The target was a ubiquitin-like domain-containing protein from Coriobacteriaceae, possibly just one domain of it. The site lay on its strands, a neighbouring helix and nearby loops, and the binder was a nanobody.

Target sequence: MAKVMFDVLLPSTGRHYDFWVPEDMPMQQVSQLVAEAMQVAEPDYYEAAPDAALMYVPTGEIQEPSATAAEIGFTDGDAFVLV

Starting nanobody: EVQLLESGGGLVQAGDSLRLSCAASGRTSYIARVGWFRQAPGKEREFVAAIRWDEGDTYYADSVKGRFTISRDNAKNTVYLQMNSLKPEDTAIYYCAASVVYIRGAPPNPKLMHYWGQGTQVTVSS

Residues are numbered sequentially along each chain, not by an antibody scheme. All structures were generated by modelling, and all effects on binding were predicted from them rather than measured.

The first trial made I31M in CDR1 and L112F in CDR3. Ile31 hydrogen-bonded through the backbone to the target's Lys3, and Leu112 lay against its helix at Ala37 and Val40. Predicted binding remained comparable, and neither change was kept. Met31 retained the bond, which needed no particular side chain, while Phe112 also reached target Ala41 without evident benefit.

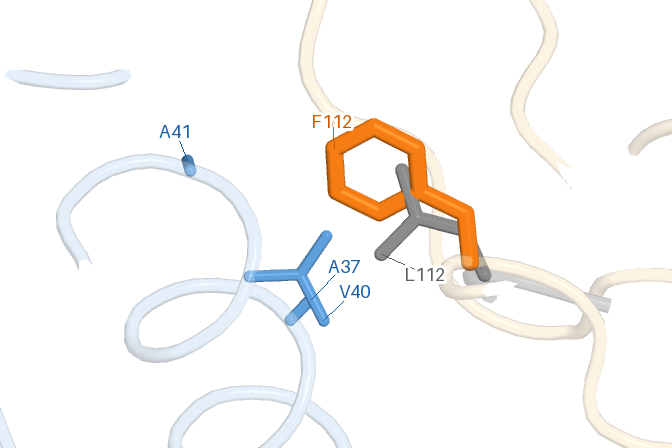
L112F beside target Ala37, Val40 and Ala41, with the old side chain gray, the new one orange and target residues blue. Each close-up shows one of several predicted models, with close polar atoms joined by dashes; the text counts only contacts that most of the models share.

The second trial paired A32G with R104L. Ala32 grazed the target's Lys3, while Arg104 held its Asp18 by a salt bridge and a backbone hydrogen bond. The model showed no net effect, so both were dropped. Leu104 kept the backbone bond and touched target Trp20, and binder Asp54 gained a salt bridge to Lys3. The bridge to Asp18 thus looked replaceable.

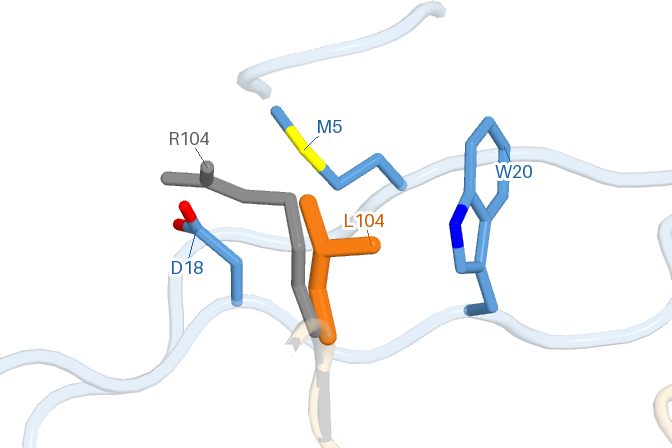
R104L with target Met5, Asp18 and Trp20.

K111R and L112M came next, where Lys111 touched the target's Val40 and Leu112 its Ala37 and Val40. This variant was predicted to bind no differently and was set aside. Arg111 still rested on Val40, and Met112 added target Ala41. Both resembled the residues they replaced, which may explain the tolerance.

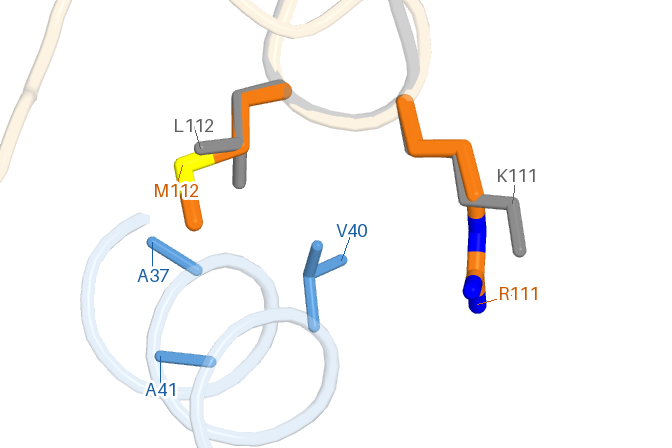
K111R and L112M with target Ala37, Val40 and Ala41.

The fourth trial made I103L and R104G, at residues that contacted the target's Phe19 and Asp18 respectively. It was a probable improvement and became the best design so far. Leu103 touched target Tyr17 as well as Phe19, and Gly104 kept only the backbone bond to Asp18. Binder Val100 lost target Pro22 and Met25. Leucine's branching, further from the backbone, may have suited the aromatic pair, though the two changes could not be separated.

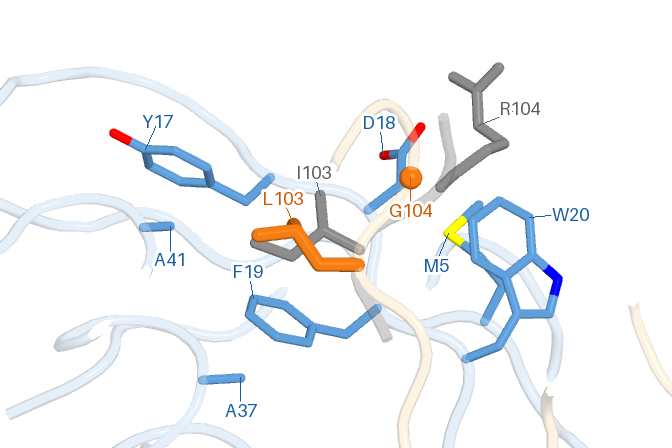
I103L and R104G with target Tyr17, Asp18, Phe19 and Trp20.

Y30F and V100L followed. Tyr30 covered the target's Pro22, Asp24 and Met25 and made a backbone hydrogen bond to its Lys3, while Val100 now touched only its Leu33. Predicted binding improved, and both changes were carried forward. Phe30 kept the packing without that bond, Leu100 reached Met25 as well as Leu33, and binder Asp54 formed a salt bridge with Lys3. Fuller nonpolar cover around Met25 was a plausible reason.

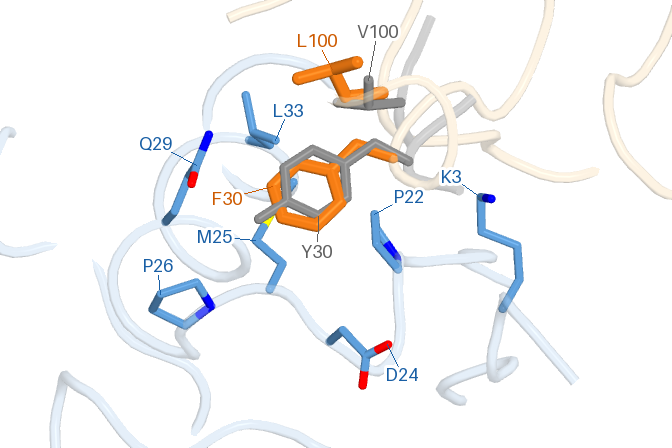
Y30F and V100L with target Pro22, Asp24, Met25 and Leu33.

The sixth trial changed CDR2 by R52K and D54Y. Arg52 only brushed the target's Trp20, and Asp54 paired with its Lys3. A large impairment was predicted, and the pair was discarded. Lys52 had no stable contact, and Tyr54 lay against target Met1. Removing the negative charge opposite Lys3 was a likely cost, although Arg52 may also have mattered.

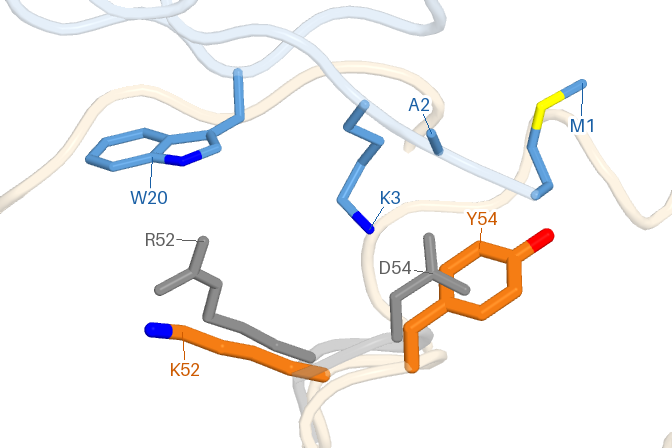
R52K and D54Y with target Met1, Lys3 and Trp20.

In the seventh trial, L100A and L103I replaced the leucines that contacted the target's Met25 and Leu33, and its Tyr17 and Phe19, respectively. The modelled interface bound worse, so the leucines stayed. Ala100 merely skimmed its surroundings and Ile103 lost Tyr17, although binder Ala32 settled against target Lys3. Both hydrophobic patches were probably left less well filled.

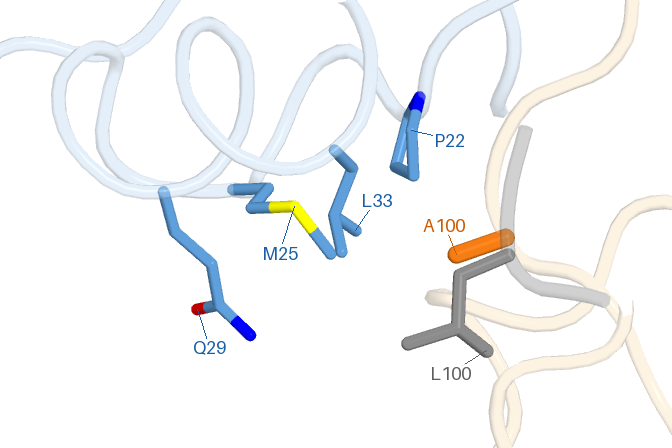
L100A with target Pro22, Met25, Gln29 and Leu33.

F30L and A32L were then tried in CDR1, where Phe30 covered the target's Pro22, Asp24 and Met25 and Ala32 lightly met its Lys3. This was a probable impairment and was not kept. Leu30 held only Pro22, while Leu32 pressed on target Lys3, Trp20, Val21 and Pro22. Binder Glu55 gained a salt bridge to Lys3, but Ser29 and Ile31 lost their backbone bonds to it. Losing the ring or crowding position 32 may have displaced the loop.

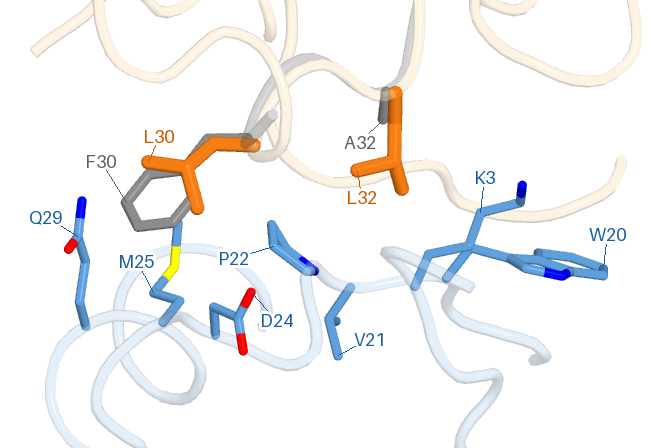
F30L and A32L with target Lys3, Trp20, Val21, Pro22, Asp24 and Met25.

The ninth trial combined F30G with L112I, changing the ring over the target's Pro22, Asp24 and Met25 and the leucine on its Ala37 and Val40. Predicted binding deteriorated, and both were dropped. Ile112 kept the same partners, but Gly30 hardly reached the target, and binder Ser29 lost its backbone bond to Lys3. The missing ring was the likelier cause.

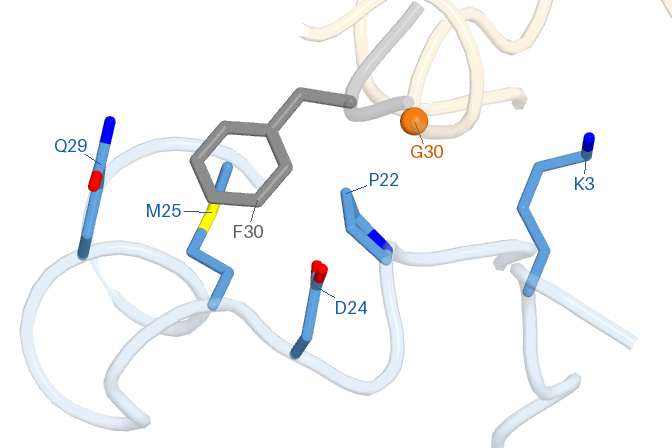
F30G with target Lys3, Pro22, Asp24 and Met25.

S29D and L112P came next. Ser29 had a backbone hydrogen bond to the target's Lys3, and Leu112 touched its Ala37 and Val40. The prediction was a severe impairment, so neither was retained. Asp29 lost the bond and met target Met1, while Pro112 kept only Ala37. Aspartate may have been unwelcome near the target's acidic Asp24, and proline may have distorted CDR3.

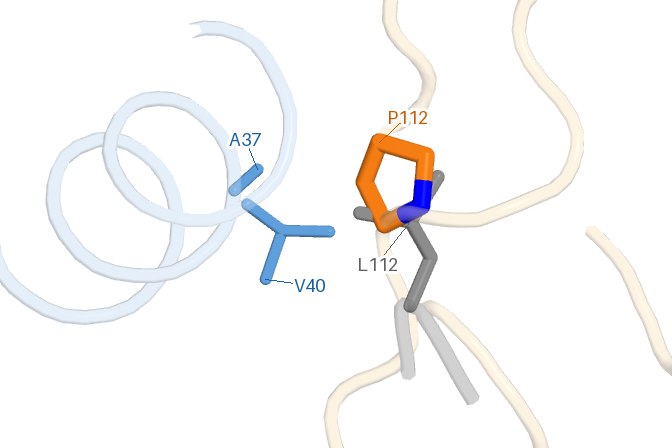
L112P with target Ala37 and Val40.

The eleventh trial made Y102N and G104N. Tyr102 and Gly104 paired backbone to backbone with the target's Trp20 and Asp18, as in a β-sheet, and the tyrosine also packed against Trp20. The variant was predicted to bind far worse and was discarded. Both backbone bonds survived and Asn104 touched Asp18, but Asn102 no longer packed against Trp20. Backbone pairing apparently did not suffice without the ring.

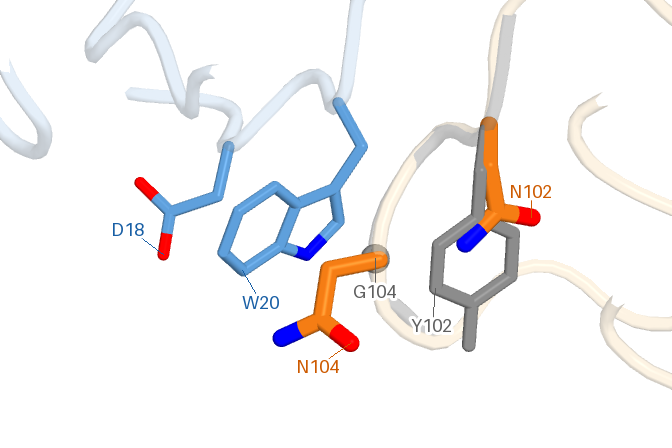
Y102N and G104N with target Asp18 and Trp20.

F30W and Y102F then altered the rings lying on the target's Pro22, Asp24 and Met25 and on its Trp20. The result was a probable wash, leaving the best design so far unchanged. Trp30 added target Pro26 and Gln29 and a hydrogen bond to Asp24, while Phe102 kept tyrosine's contacts. Both positions seemed to accept another aromatic residue, and the wider contact brought no evident gain.

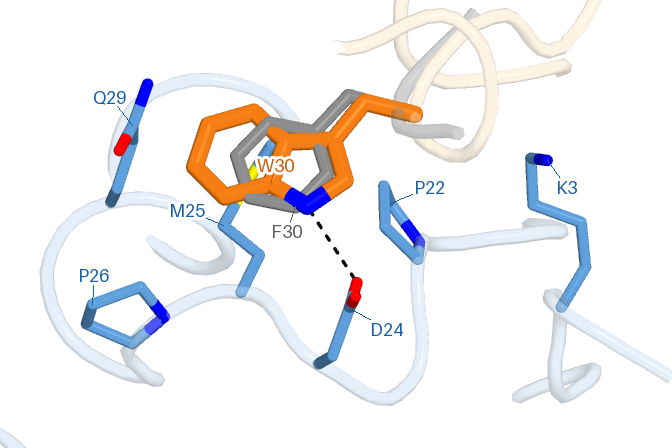
F30W with target Pro22, Asp24, Met25, Pro26 and Gln29.

The thirteenth trial made A32V and L112M, at the alanine grazing the target's Lys3 and the leucine on its Ala37 and Val40. Predicted binding improved, giving a new best design so far. Val32 fitted against target Lys3, Val21 and Pro22, Met112 added Ala41, and binder Val101 shifted from Val21 to Phe19. Valine may have filled a gap without disturbing CDR1. L112M had brought no gain alongside K111R, which pointed toward Val32 without isolating it.

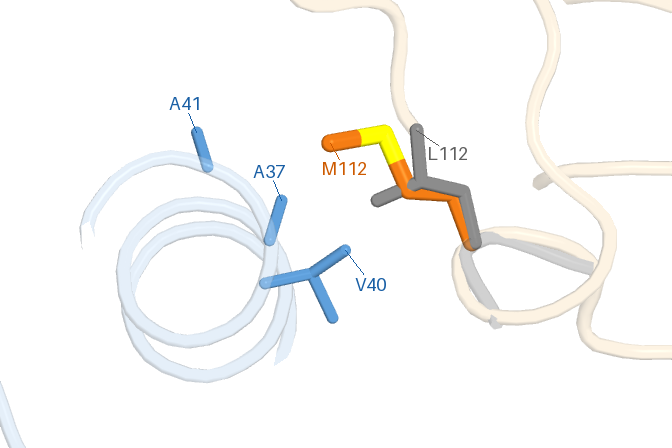
L112M with target Ala37, Val40 and Ala41.

Y102F and G104R were tried next, at the residues paired with the target's Trp20 and Asp18. A large impairment was predicted, and neither was kept. The nanobody took a different pose, with Phe102 backbone-bonded to Asp18 instead of Trp20. Arg104 formed salt bridges with target Asp7 and Asp18 and backbone bonds with Arg15 and His16. The slipped strand pairing probably cost more than these repaid. The contacts did not explain the slip, since each residue had been tolerated before.

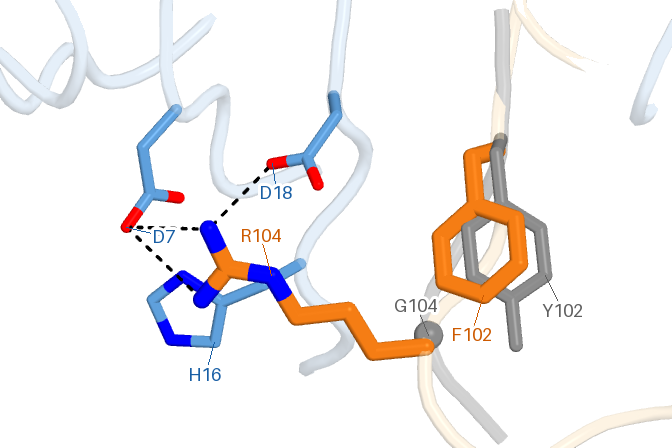
Y102F and G104R with target Asp7, His16 and Asp18, the old binder laid onto the new pose.

The fifteenth trial paired G104R with A106Y. Gly104 had its backbone bond to the target's Asp18, and Ala106 had no lasting contact. The modelled interface bound no differently, so both were set aside. Arg104 kept that bond, formed a salt bridge with Asp18 and touched target Trp20. Tyr106 met target Tyr17 and Ala41 and hydrogen-bonded to Glu42. Why these additions did not help was unclear.

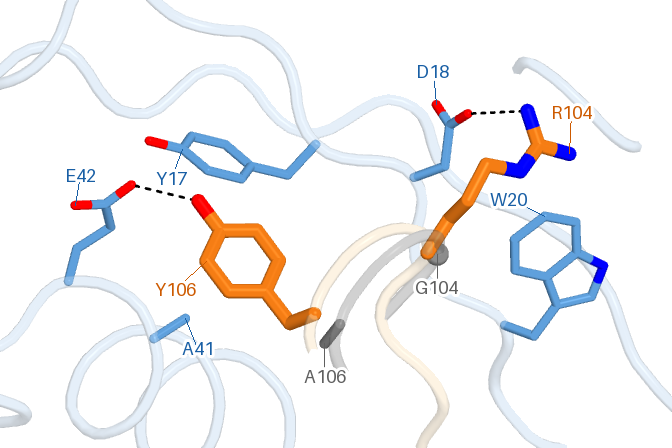
G104R and A106Y with target Tyr17, Asp18, Trp20, Ala41 and Glu42.

The sixteenth trial made L100I and N109L. Leu100 lay on the target's Met25 and Leu33, and Asn109 just brushed its Val40. This was a probable impairment and was not kept. Both new residues had the same partners as before, so the contacts offered no explanation. Isoleucine's shape may have fitted less well, or Asn109 may have supported the loop.

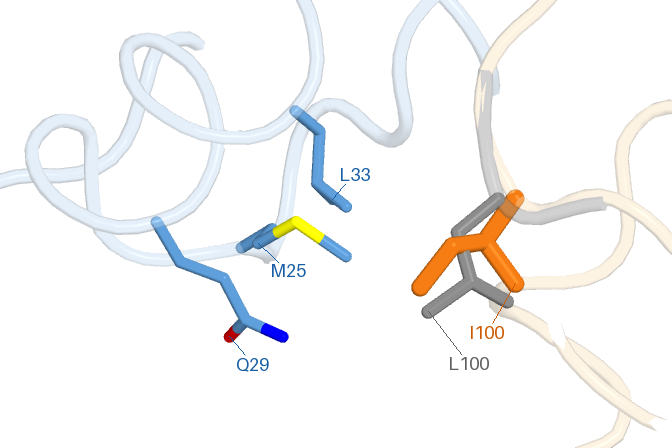
L100I with target Met25, Gln29 and Leu33.

The best design overall came from the thirteenth trial and carried Y30F, A32V, V100L, I103L, R104G and L112M. It was predicted to bind far better than the starting nanobody, and its interface was modelled with confidence.

Final nanobody: EVQLLESGGGLVQAGDSLRLSCAASGRTSFIVRVGWFRQAPGKEREFVAAIRWDEGDTYYADSVKGRFTISRDNAKNTVYLQMNSLKPEDTAIYYCAASLVYLGGAPPNPKMMHYWGQGTQVTVSS

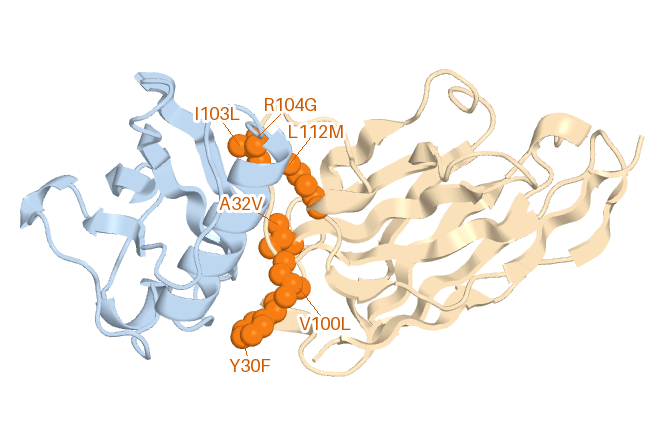
The final complex, with the target pale blue, the binder pale orange and side chains differing from the start as orange spheres.

For this target, the predictions favored a CDR3 paired backbone to backbone with Asp18 and Trp20 and surrounded by well-fitted hydrophobic side chains. On the binder, that meant an aromatic ring at 102 against the target's Trp20, leucine at 100 on its Met25 and Leu33, and leucine at 103 on its Tyr17 and Phe19. Glycine sufficed at 104, and methionine or a similar nonpolar residue suited 112, against the target's helix. In CDR1, the predictions favored an aromatic ring at 30 over target Pro22, Asp24 and Met25, and valine at 32. The target's Lys3 was held by backbone bonds from binder Ser29 and Ile31 and by the charge of Asp54.

Because changes came in pairs, individual effects remained inferences. The predictions nevertheless argued against removing the rings at 30 or 102, shrinking residue 100, losing the acid at 54, placing aspartate at 29 or proline at 112, and shifting the strand pairing. Extra contacts alone did not reliably improve predicted binding.